# Nanobody variants against a RelE/StbE family toxin

The target was a RelE/StbE family addiction module toxin.

Target sequence: MIRSFDDIETESICQGNKSKKLPPTIQNVARRKLRMIKAAKVVDDLRIPPGNRLEKLVGNLDGFYSIRINDQWRIIFKFENGGAENVRITDYH

Starting nanobody (VHH) sequence: QLQLVESGGGLVQAGGSMRLSCAASRNGRGFAIGWHRQAPGKQRELVAKIVFSYTTYADSVKGRFTISRDNTKNTVYLQMNSLKVEDTAVYYCAATDWLRVKTYWGQGTQVTVSS

The two are predicted to dock like this:
Amino acid sequence: MIRSFDDIETESICQGNKSKKLPPTIQNVARRKLRMIKAAKVVDDLRIPPGNRLEKLVGNLDGFYSIRINDQWRIIFKFENGGAENVRITDYH
Amino acid sequence: QLQLVESGGGLVQAGGSMRLSCAASRNGRGFAIGWHRQAPGKQRELVAKIVFSYTTYADSVKGRFTISRDNTKNTVYLQMNSLKVEDTAVYYCAATDWLRVKTYWGQGTQVTVSS
Repeated sequence: MIRSFDDIETESICQGNKSKKLPPTIQNVARRKLRMIKAAKVVDDLRIPPGNRLEKLVGNLDGFYSIRINDQWRIIFKFENGGAENVRITDYH
Repeated sequence: QLQLVESGGGLVQAGGSMRLSCAASRNGRGFAIGWHRQAPGKQRELVAKIVFSYTTYADSVKGRFTISRDNTKNTVYLQMNSLKVEDTAVYYCAATDWLRVKTYWGQGTQVTVSS
């Protein structure tokens, strides 16, 4: 389940809306990946498919995970007690 | 590469205020951006850091310093209030890639707090 979003744009995409602020080419993939996050019971569920490239983040983002949309875009989130929190679609070079 | 340029340092009386700026050569969304400081003979220490909306402060500056970001200018600010002599240091802007764990450093700006 997803308990919270880190920004309004990510929440809107998750609800099925289109965004004028995000590239059109990533929005359907982002929505599909958000559905995977919503359905996950444990974070390791997100290791499949391998294209997710699930990674645990460190330092200032300790407790966050990242899954890949493409070479430039990621979804980051905390995962605790069977749910995702602070979910954000973000540009990453 | 990411390039960081600090500005705003100088001489200030104890109890005074100063704002440092860190301009990045491109958007900083892939980075945790912050300030470290190094006093003479001391190790460099974290002062404040910001990633997205999350902020972290050293205990010694909590309540006195505020970090903020203007994404339209690719600039991170450190507002320093109630300055003390022990705040005297070279202040470095640093950006850490939160996925690949690489840190980029600015050249530093001297802050001198006189009593």

All structures and binding effects described here are computational predictions, and only experiments could confirm them.

## CDR3 and CDR1

Trial 1 made the edit L99->D in the binder's CDR3 (numbering runs sequentially along each chain, with no antibody scheme), and the predicted effect was negative. Neither the starting design nor this variant could be placed reliably on the target, so there were no contacts to explain the result. Chemically, the edit replaced a branched hydrocarbon with a short carboxylate, which is costly to remove from water unless it finds a polar partner. The starting design remained the template, meaning the best design so far and the basis for the next edit.

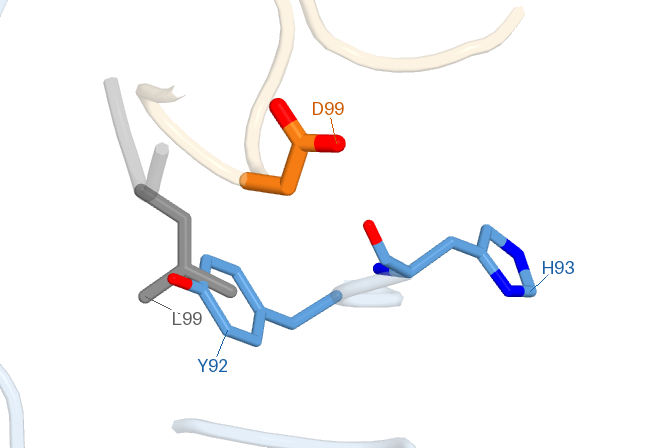
L99->D near target Y92 and H93, with the old binder laid onto the new pose, the old side chain in gray, the new one in orange and the target's residues in blue. Only one of the repeated predictions is pictured each time, with dashes for its possible hydrogen bonds; the text goes by what most predictions agree on, which may be fewer bonds.

Trial 2, R29->K in CDR1, underperformed the template in silico. Again the binding mode was uncertain both before and after, leaving the cause open. The edit kept the positive charge, which suggests that charge alone did not account for arginine's advantage. Lysine ends in a compact amine, whereas arginine has a flat guanidinium group with more ways to hydrogen bond and stack.

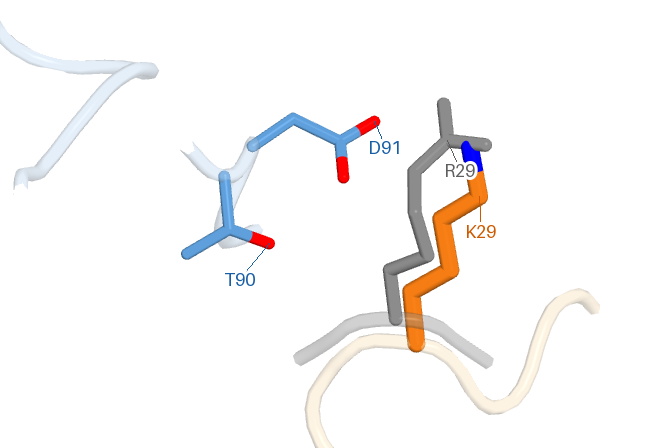
R29->K in the binder, shown with target T90 and D91.

In trial 3, the CDR1 edit A32->N had a negative predicted effect. A methyl group gave way to a larger, polar amide, and the nanobody still lacked a dependable position on the target. Size or polarity could have been responsible, but there were no trustworthy contacts to tell them apart.

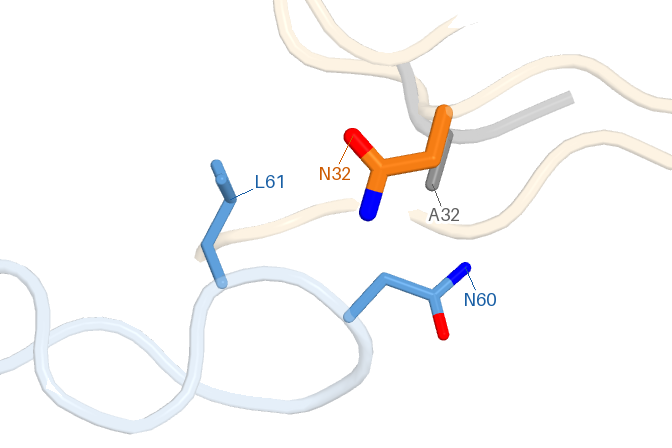
A32->N in the binder, beside target N60 and L61.

Trial 4 introduced V101->K in CDR3, and this variant outperformed the template in silico. Where the valine design had no reliable placement, the lysine design had a defined interface, in which binder K101 formed a salt bridge with target E55 and lay against target V58. Lysine suits such a pair of neighbors, because its methylene chain can cover a small hydrophobic residue while its amine reaches an acid. Valine could offer only the hydrophobic part, so the added reach and charge probably explained the gain. K101 was carried forward.

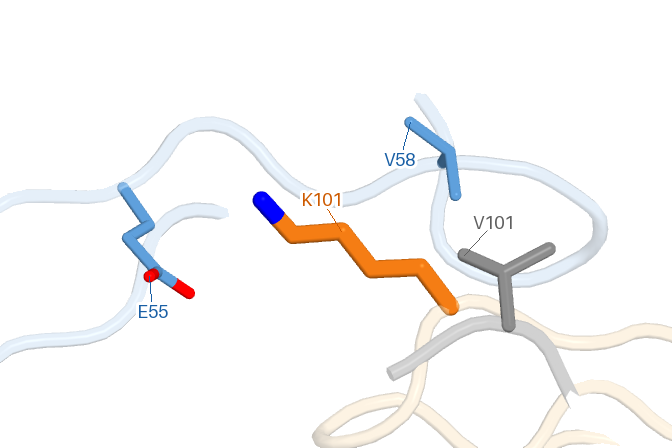
V101->K in the binder, with target E55 and V58.

For trial 5, A32->G, the predicted effect was positive. In the template, binder A32 rested against target N60 and L61 and made a backbone hydrogen bond to N60. Glycine only grazed those residues. Elsewhere, binder W98 gave up its contact with target T90 and picked up L57.

Local contact therefore decreased while the design improved, and the contacts alone did not explain why. One possibility is that removing the methyl group, or freeing the backbone, let the surrounding loops settle more comfortably. A preference for a small residue would also fit the earlier result with asparagine. G32 joined K101 in the template.

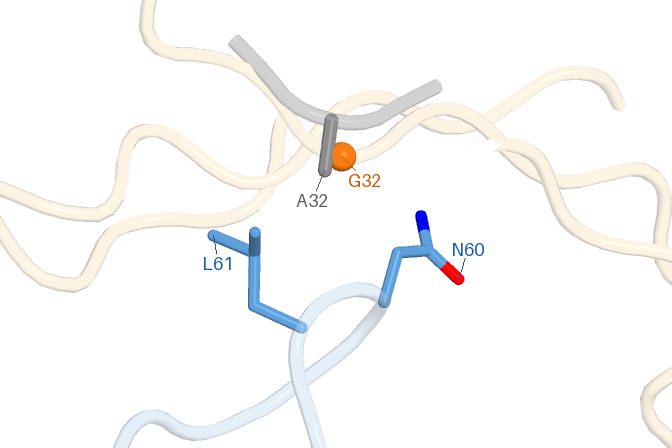
A32->G in the binder, next to target N60 and L61.

## Target D6 and the C-terminal tail

Trial 6 changed CDR2 with S53->H, which underperformed in silico by a wide margin. Binder S53 had hydrogen bonded to target D6 through both its backbone and its hydroxyl. Histidine kept a side-chain bond to D6 but lost the backbone one, and the nanobody shifted on the target.

That movement reached well beyond the edited residue. Binder H36 lost its hydrogen bond to target N60, binder K49 lost its bond to the backbone of target D62, and binder V51 moved off target F64. New contacts appeared between binder V51 and target N60 and between binder F52 and target L61, along with a main-chain hydrogen bond from binder W98 to target V58, but they evidently did not compensate. The likely problem was that an imidazole ring could not fit where serine had held the backbone close to the acid.

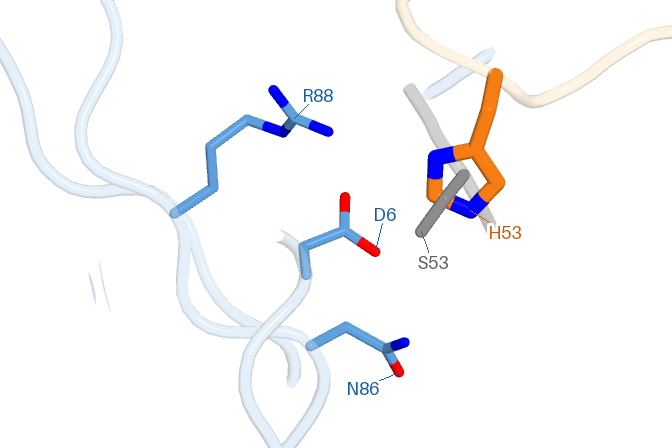
S53->H in the binder, with target D6, N86 and R88.

The predicted effect of trial 7, G30->N in CDR1, was strongly positive. Glycine had made only glancing contact with target Y92. Asparagine lay against that tyrosine and hydrogen bonded to the backbone of H93, the target's C-terminal residue. Meanwhile, binder T96 traded contact with target G59 for V58, and binder W98 no longer reached target L57.

The simplest reading is that a side chain now occupied useful space beside the target's tail. Asparagine is short and polar, so it can rest on an aromatic ring while satisfying a nearby backbone group. The template now carried N30, G32 and K101.

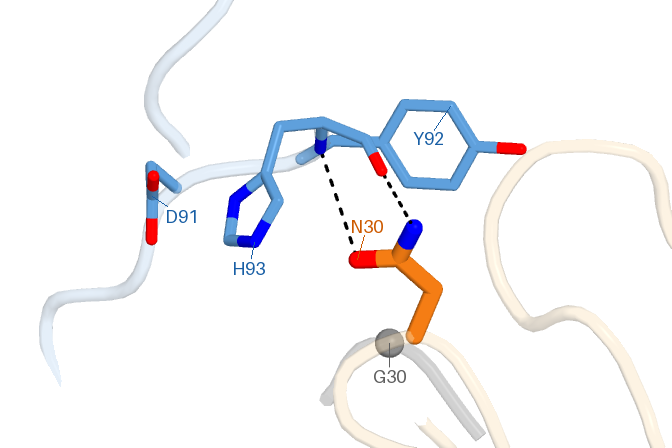
G30->N in the binder, alongside target D91, Y92 and H93.

## CDR2 at target F64, K78 and N86

Trial 8 made the CDR2 edit Y54->M, with a strongly negative predicted effect. Binder Y54 had been seated against target F64, K78 and N86, and methionine touched the same residues. Binder T96 even added a contact with target G59. The identity of the partners therefore did not explain the drop. Shape may have done so, since a rigid aromatic ring offers a broad surface to a phenylalanine and to the stem of a lysine, which a thin, flexible methionine cannot reproduce.

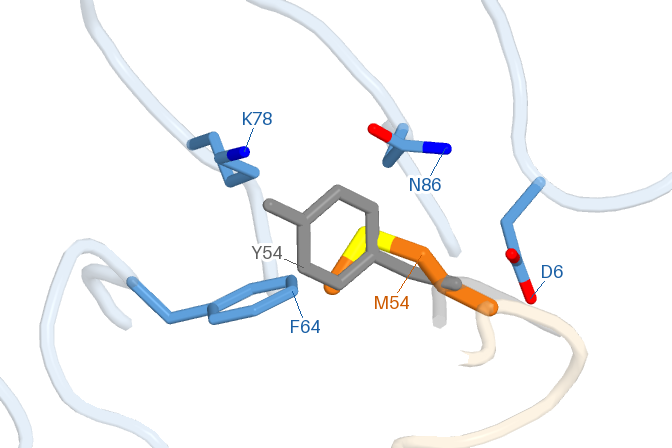
Y54->M in the binder, surrounded by target D6, F64, K78 and N86.

With Y54->Q, the trial 9 variant heavily underperformed the template in silico. Glutamine made a hydrogen bond to target N86 but gave up the packing that tyrosine had against F64, K78 and N86. Binder T96 also came away from target V58. A surface hydrogen bond competes with water, and here it appeared to be a poor exchange for the area covered by the ring.

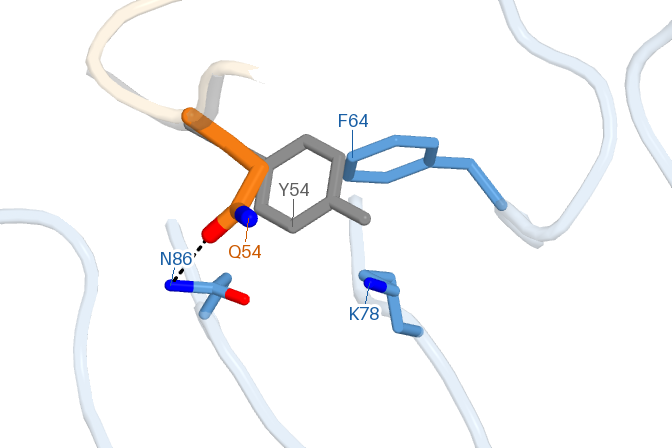
Y54->Q in the binder, with target F64, K78 and N86.

## In and around the target's N60 loop and F64 patch

Trial 10, I33->M in CDR1, was about neutral in silico. Isoleucine had only brushed target N60, and methionine did the same. Both are hydrophobic and similar in volume, and with so little interface involvement the difference in branching apparently mattered little. The template kept I33.

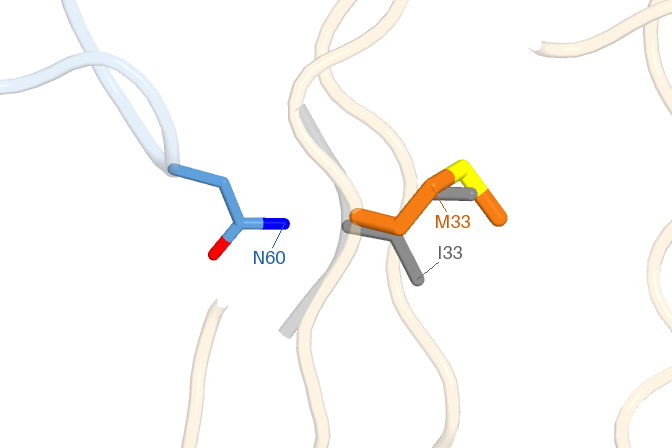
I33->M in the binder, near target N60.

In trial 11, the CDR2 edit T56->K left the prediction essentially unchanged. Neither threonine nor lysine made any persistent contact with the target, and the edit was not kept. The comparison with binder K101 is useful: an added lysine had helped where it could reach an acidic partner, whereas extra positive charge without a partner brought no evident benefit here.

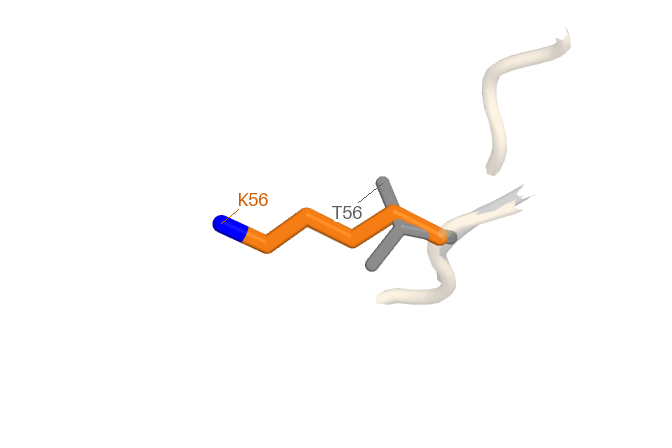
T56->K in the binder, with no target residue close enough to be drawn.

Trial 12 placed T96->I in CDR3, and the predicted effect was large and negative. Binder T96 had nestled among target V58, N60 and L61 while hydrogen bonding to the backbone of N60. Isoleucine retained only a marginal contact with N60, although binder W98 gained one with target L57.

Both residues branch at the beta carbon, but isoleucine has an ethyl group where threonine has its hydroxyl. The edit thus removed a hydrogen bonding group and added bulk, which probably kept the residue from sitting close to the loop. Having valine and leucine nearby on the target was not enough to make a more hydrophobic residue favorable.

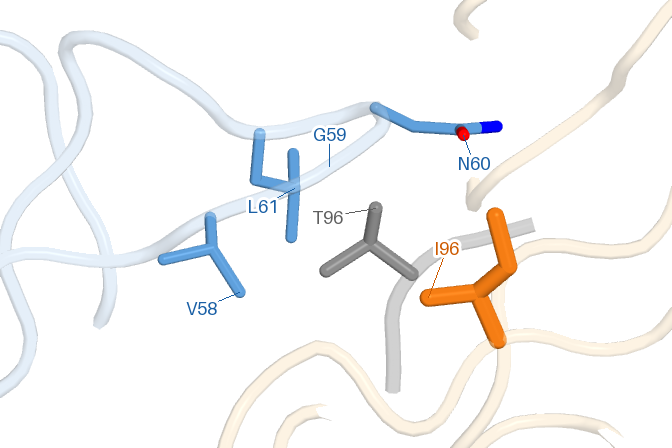
T96->I in the binder, facing target V58, G59, N60 and L61.

Y54->L, the edit in trial 13, also underperformed greatly in silico. Leucine preserved tyrosine's packing against target F64 and N86 but did not reach K78, and binder T96 lost touch with target V58. Methionine, glutamine and leucine had now all fallen far short at this position. Together they suggested that the patch favored the length and flat ring of tyrosine over hydrophobicity or polarity alone. Since none of the replacements was aromatic, the contributions of the ring and its hydroxyl could not be separated.

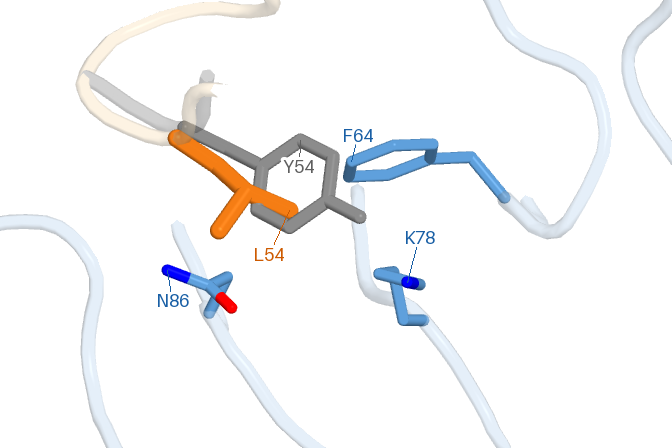
Y54->L in the binder, beside target F64, K78 and N86.

Trial 14 made the edit G32->L, and its predicted effect was sharply negative. In the current template, binder G32 made a backbone hydrogen bond to target N60. Leucine replaced this with packing against N60 and L61, and binder W98 gained contact with target L57. However, the hydrogen bonds from binder H36 to target N60 and from binder K49 to the target D62 backbone disappeared, as did the contact of binder F52 with target T90.

The leucine may have acted as a wedge, touching the loop itself while holding other binder residues away. That would agree with the whole series at position 32, in which glycine improved on alanine and each move to a larger side chain was unfavorable.

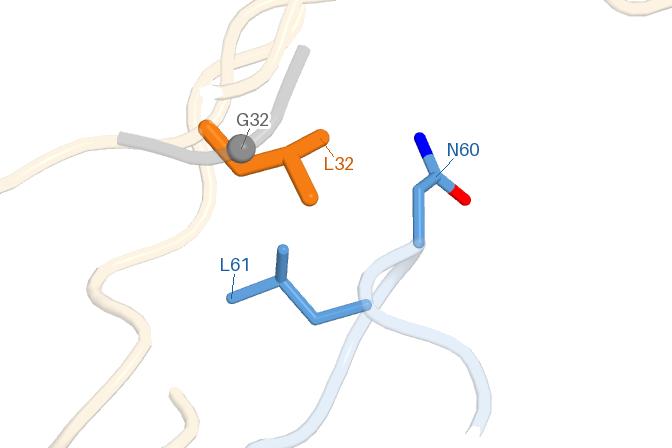
G32->L in the binder, with target N60 and L61.

In trial 15, A94->V at the base of CDR3 underperformed the template in silico. The backbone hydrogen bond from this position to target N60 survived, as it did not require a particular side chain. The differences lay further along the loop, where binder T96 gained contact with target G59 and binder K101 lost its packing against target V58. The bulkier, branched valine may have nudged CDR3 into a less favorable arrangement, though the evidence was indirect.

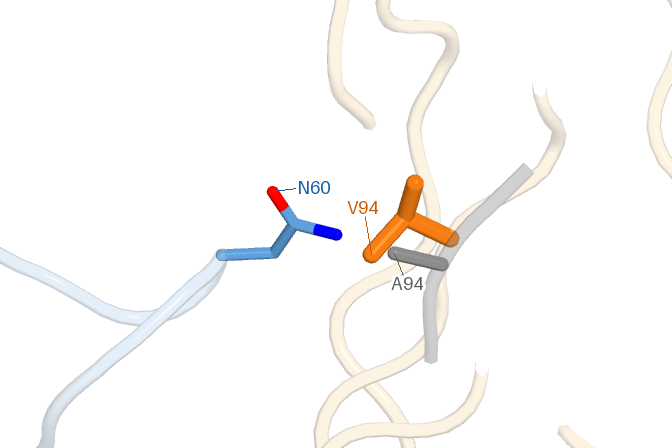
A94->V in the binder, shown with target N60.

## CDR1 at target D91 and H93

Trial 16, R29->L, had a negative predicted effect. Binder R29 had formed a salt bridge with target D91 and leaned against H93, whereas leucine found no lasting partner. The neighboring binder N30 also lost its hydrogen bond to the H93 backbone. Further off, binder T96 lost target V58 while binder W98 gained target L57.

Arginine therefore seemed to help hold this stretch of CDR1 against the target's tail. Lysine had also underperformed here, although in the starting design with its uncertain placement, so the reach and shape of the guanidinium group may have mattered along with its charge. R29 was retained.

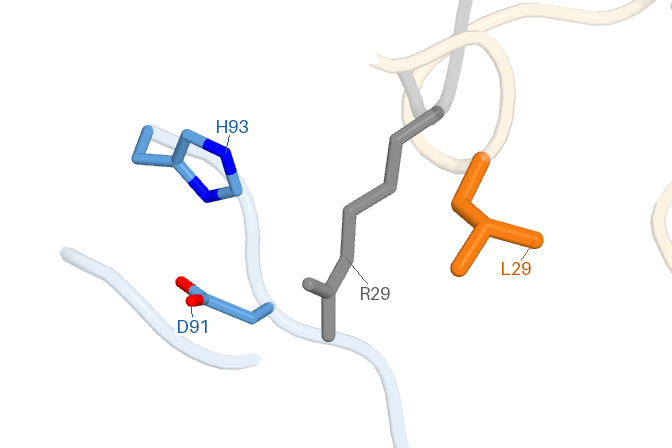
R29->L in the binder, near target D91 and H93.

## The whole interface

The best design was the template established in trial 7, G30->N/A32->G/V101->K. It far outperformed the starting design in silico, and its interface was predicted with confidence.

Final nanobody sequence: QLQLVESGGGLVQAGGSMRLSCAASRNGRNFGIGWHRQAPGKQRELVAKIVFSYTTYADSVKGRFTISRDNTKNTVYLQMNSLKVEDTAVYYCAATDWLRKKTYWGQGTQVTVSS

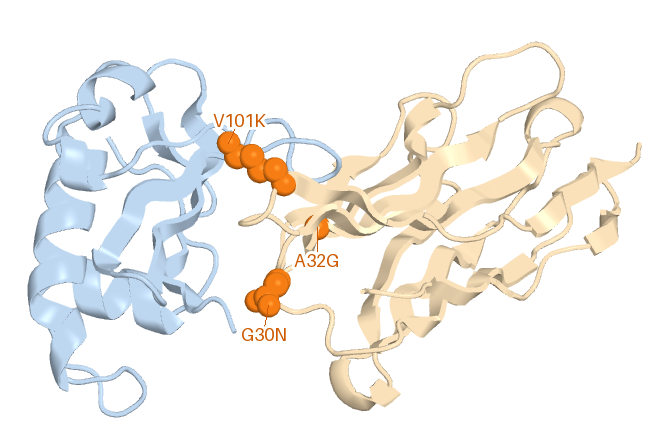
The whole final complex, with the target in pale blue, the binder in pale orange and the side chains that differ from the start as orange spheres.

The predictions favored a binder that fitted closely around the target's N60 loop. Binder H36, T96 and the backbones of G32 and A94 hydrogen bonded to N60, while binder K49 reached the backbone of target D62. The preferred residues here were small: glycine at 32, alanine at 94 and threonine, with its hydroxyl, at 96. At the edge of this loop, a long, positive side chain at binder position 101 complemented target E55 and V58.

In CDR2, the models favored a small hydrogen bonding serine at 53 for target D6, and tyrosine at 54 for target F64, K78 and N86. At the target's tail, they favored arginine at binder position 29 for D91 and asparagine at 30 for Y92 and H93. Binder V51, F52 and W98 covered a surface that included target L61, F64 and I76, and binder residues 97 to 100 gathered around target Y92. Of these, only L99 was edited, so the roles of the others rested on the modelled structure alone.

The predictions disfavored extra bulk at binder positions 32, 53, 94 and 96, nonaromatic replacements at 54, aspartate at 99 and the loss of arginine at 29. Binder positions 33 and 56, which had little or no contact with the target, tolerated the edits tried but offered no predicted gain.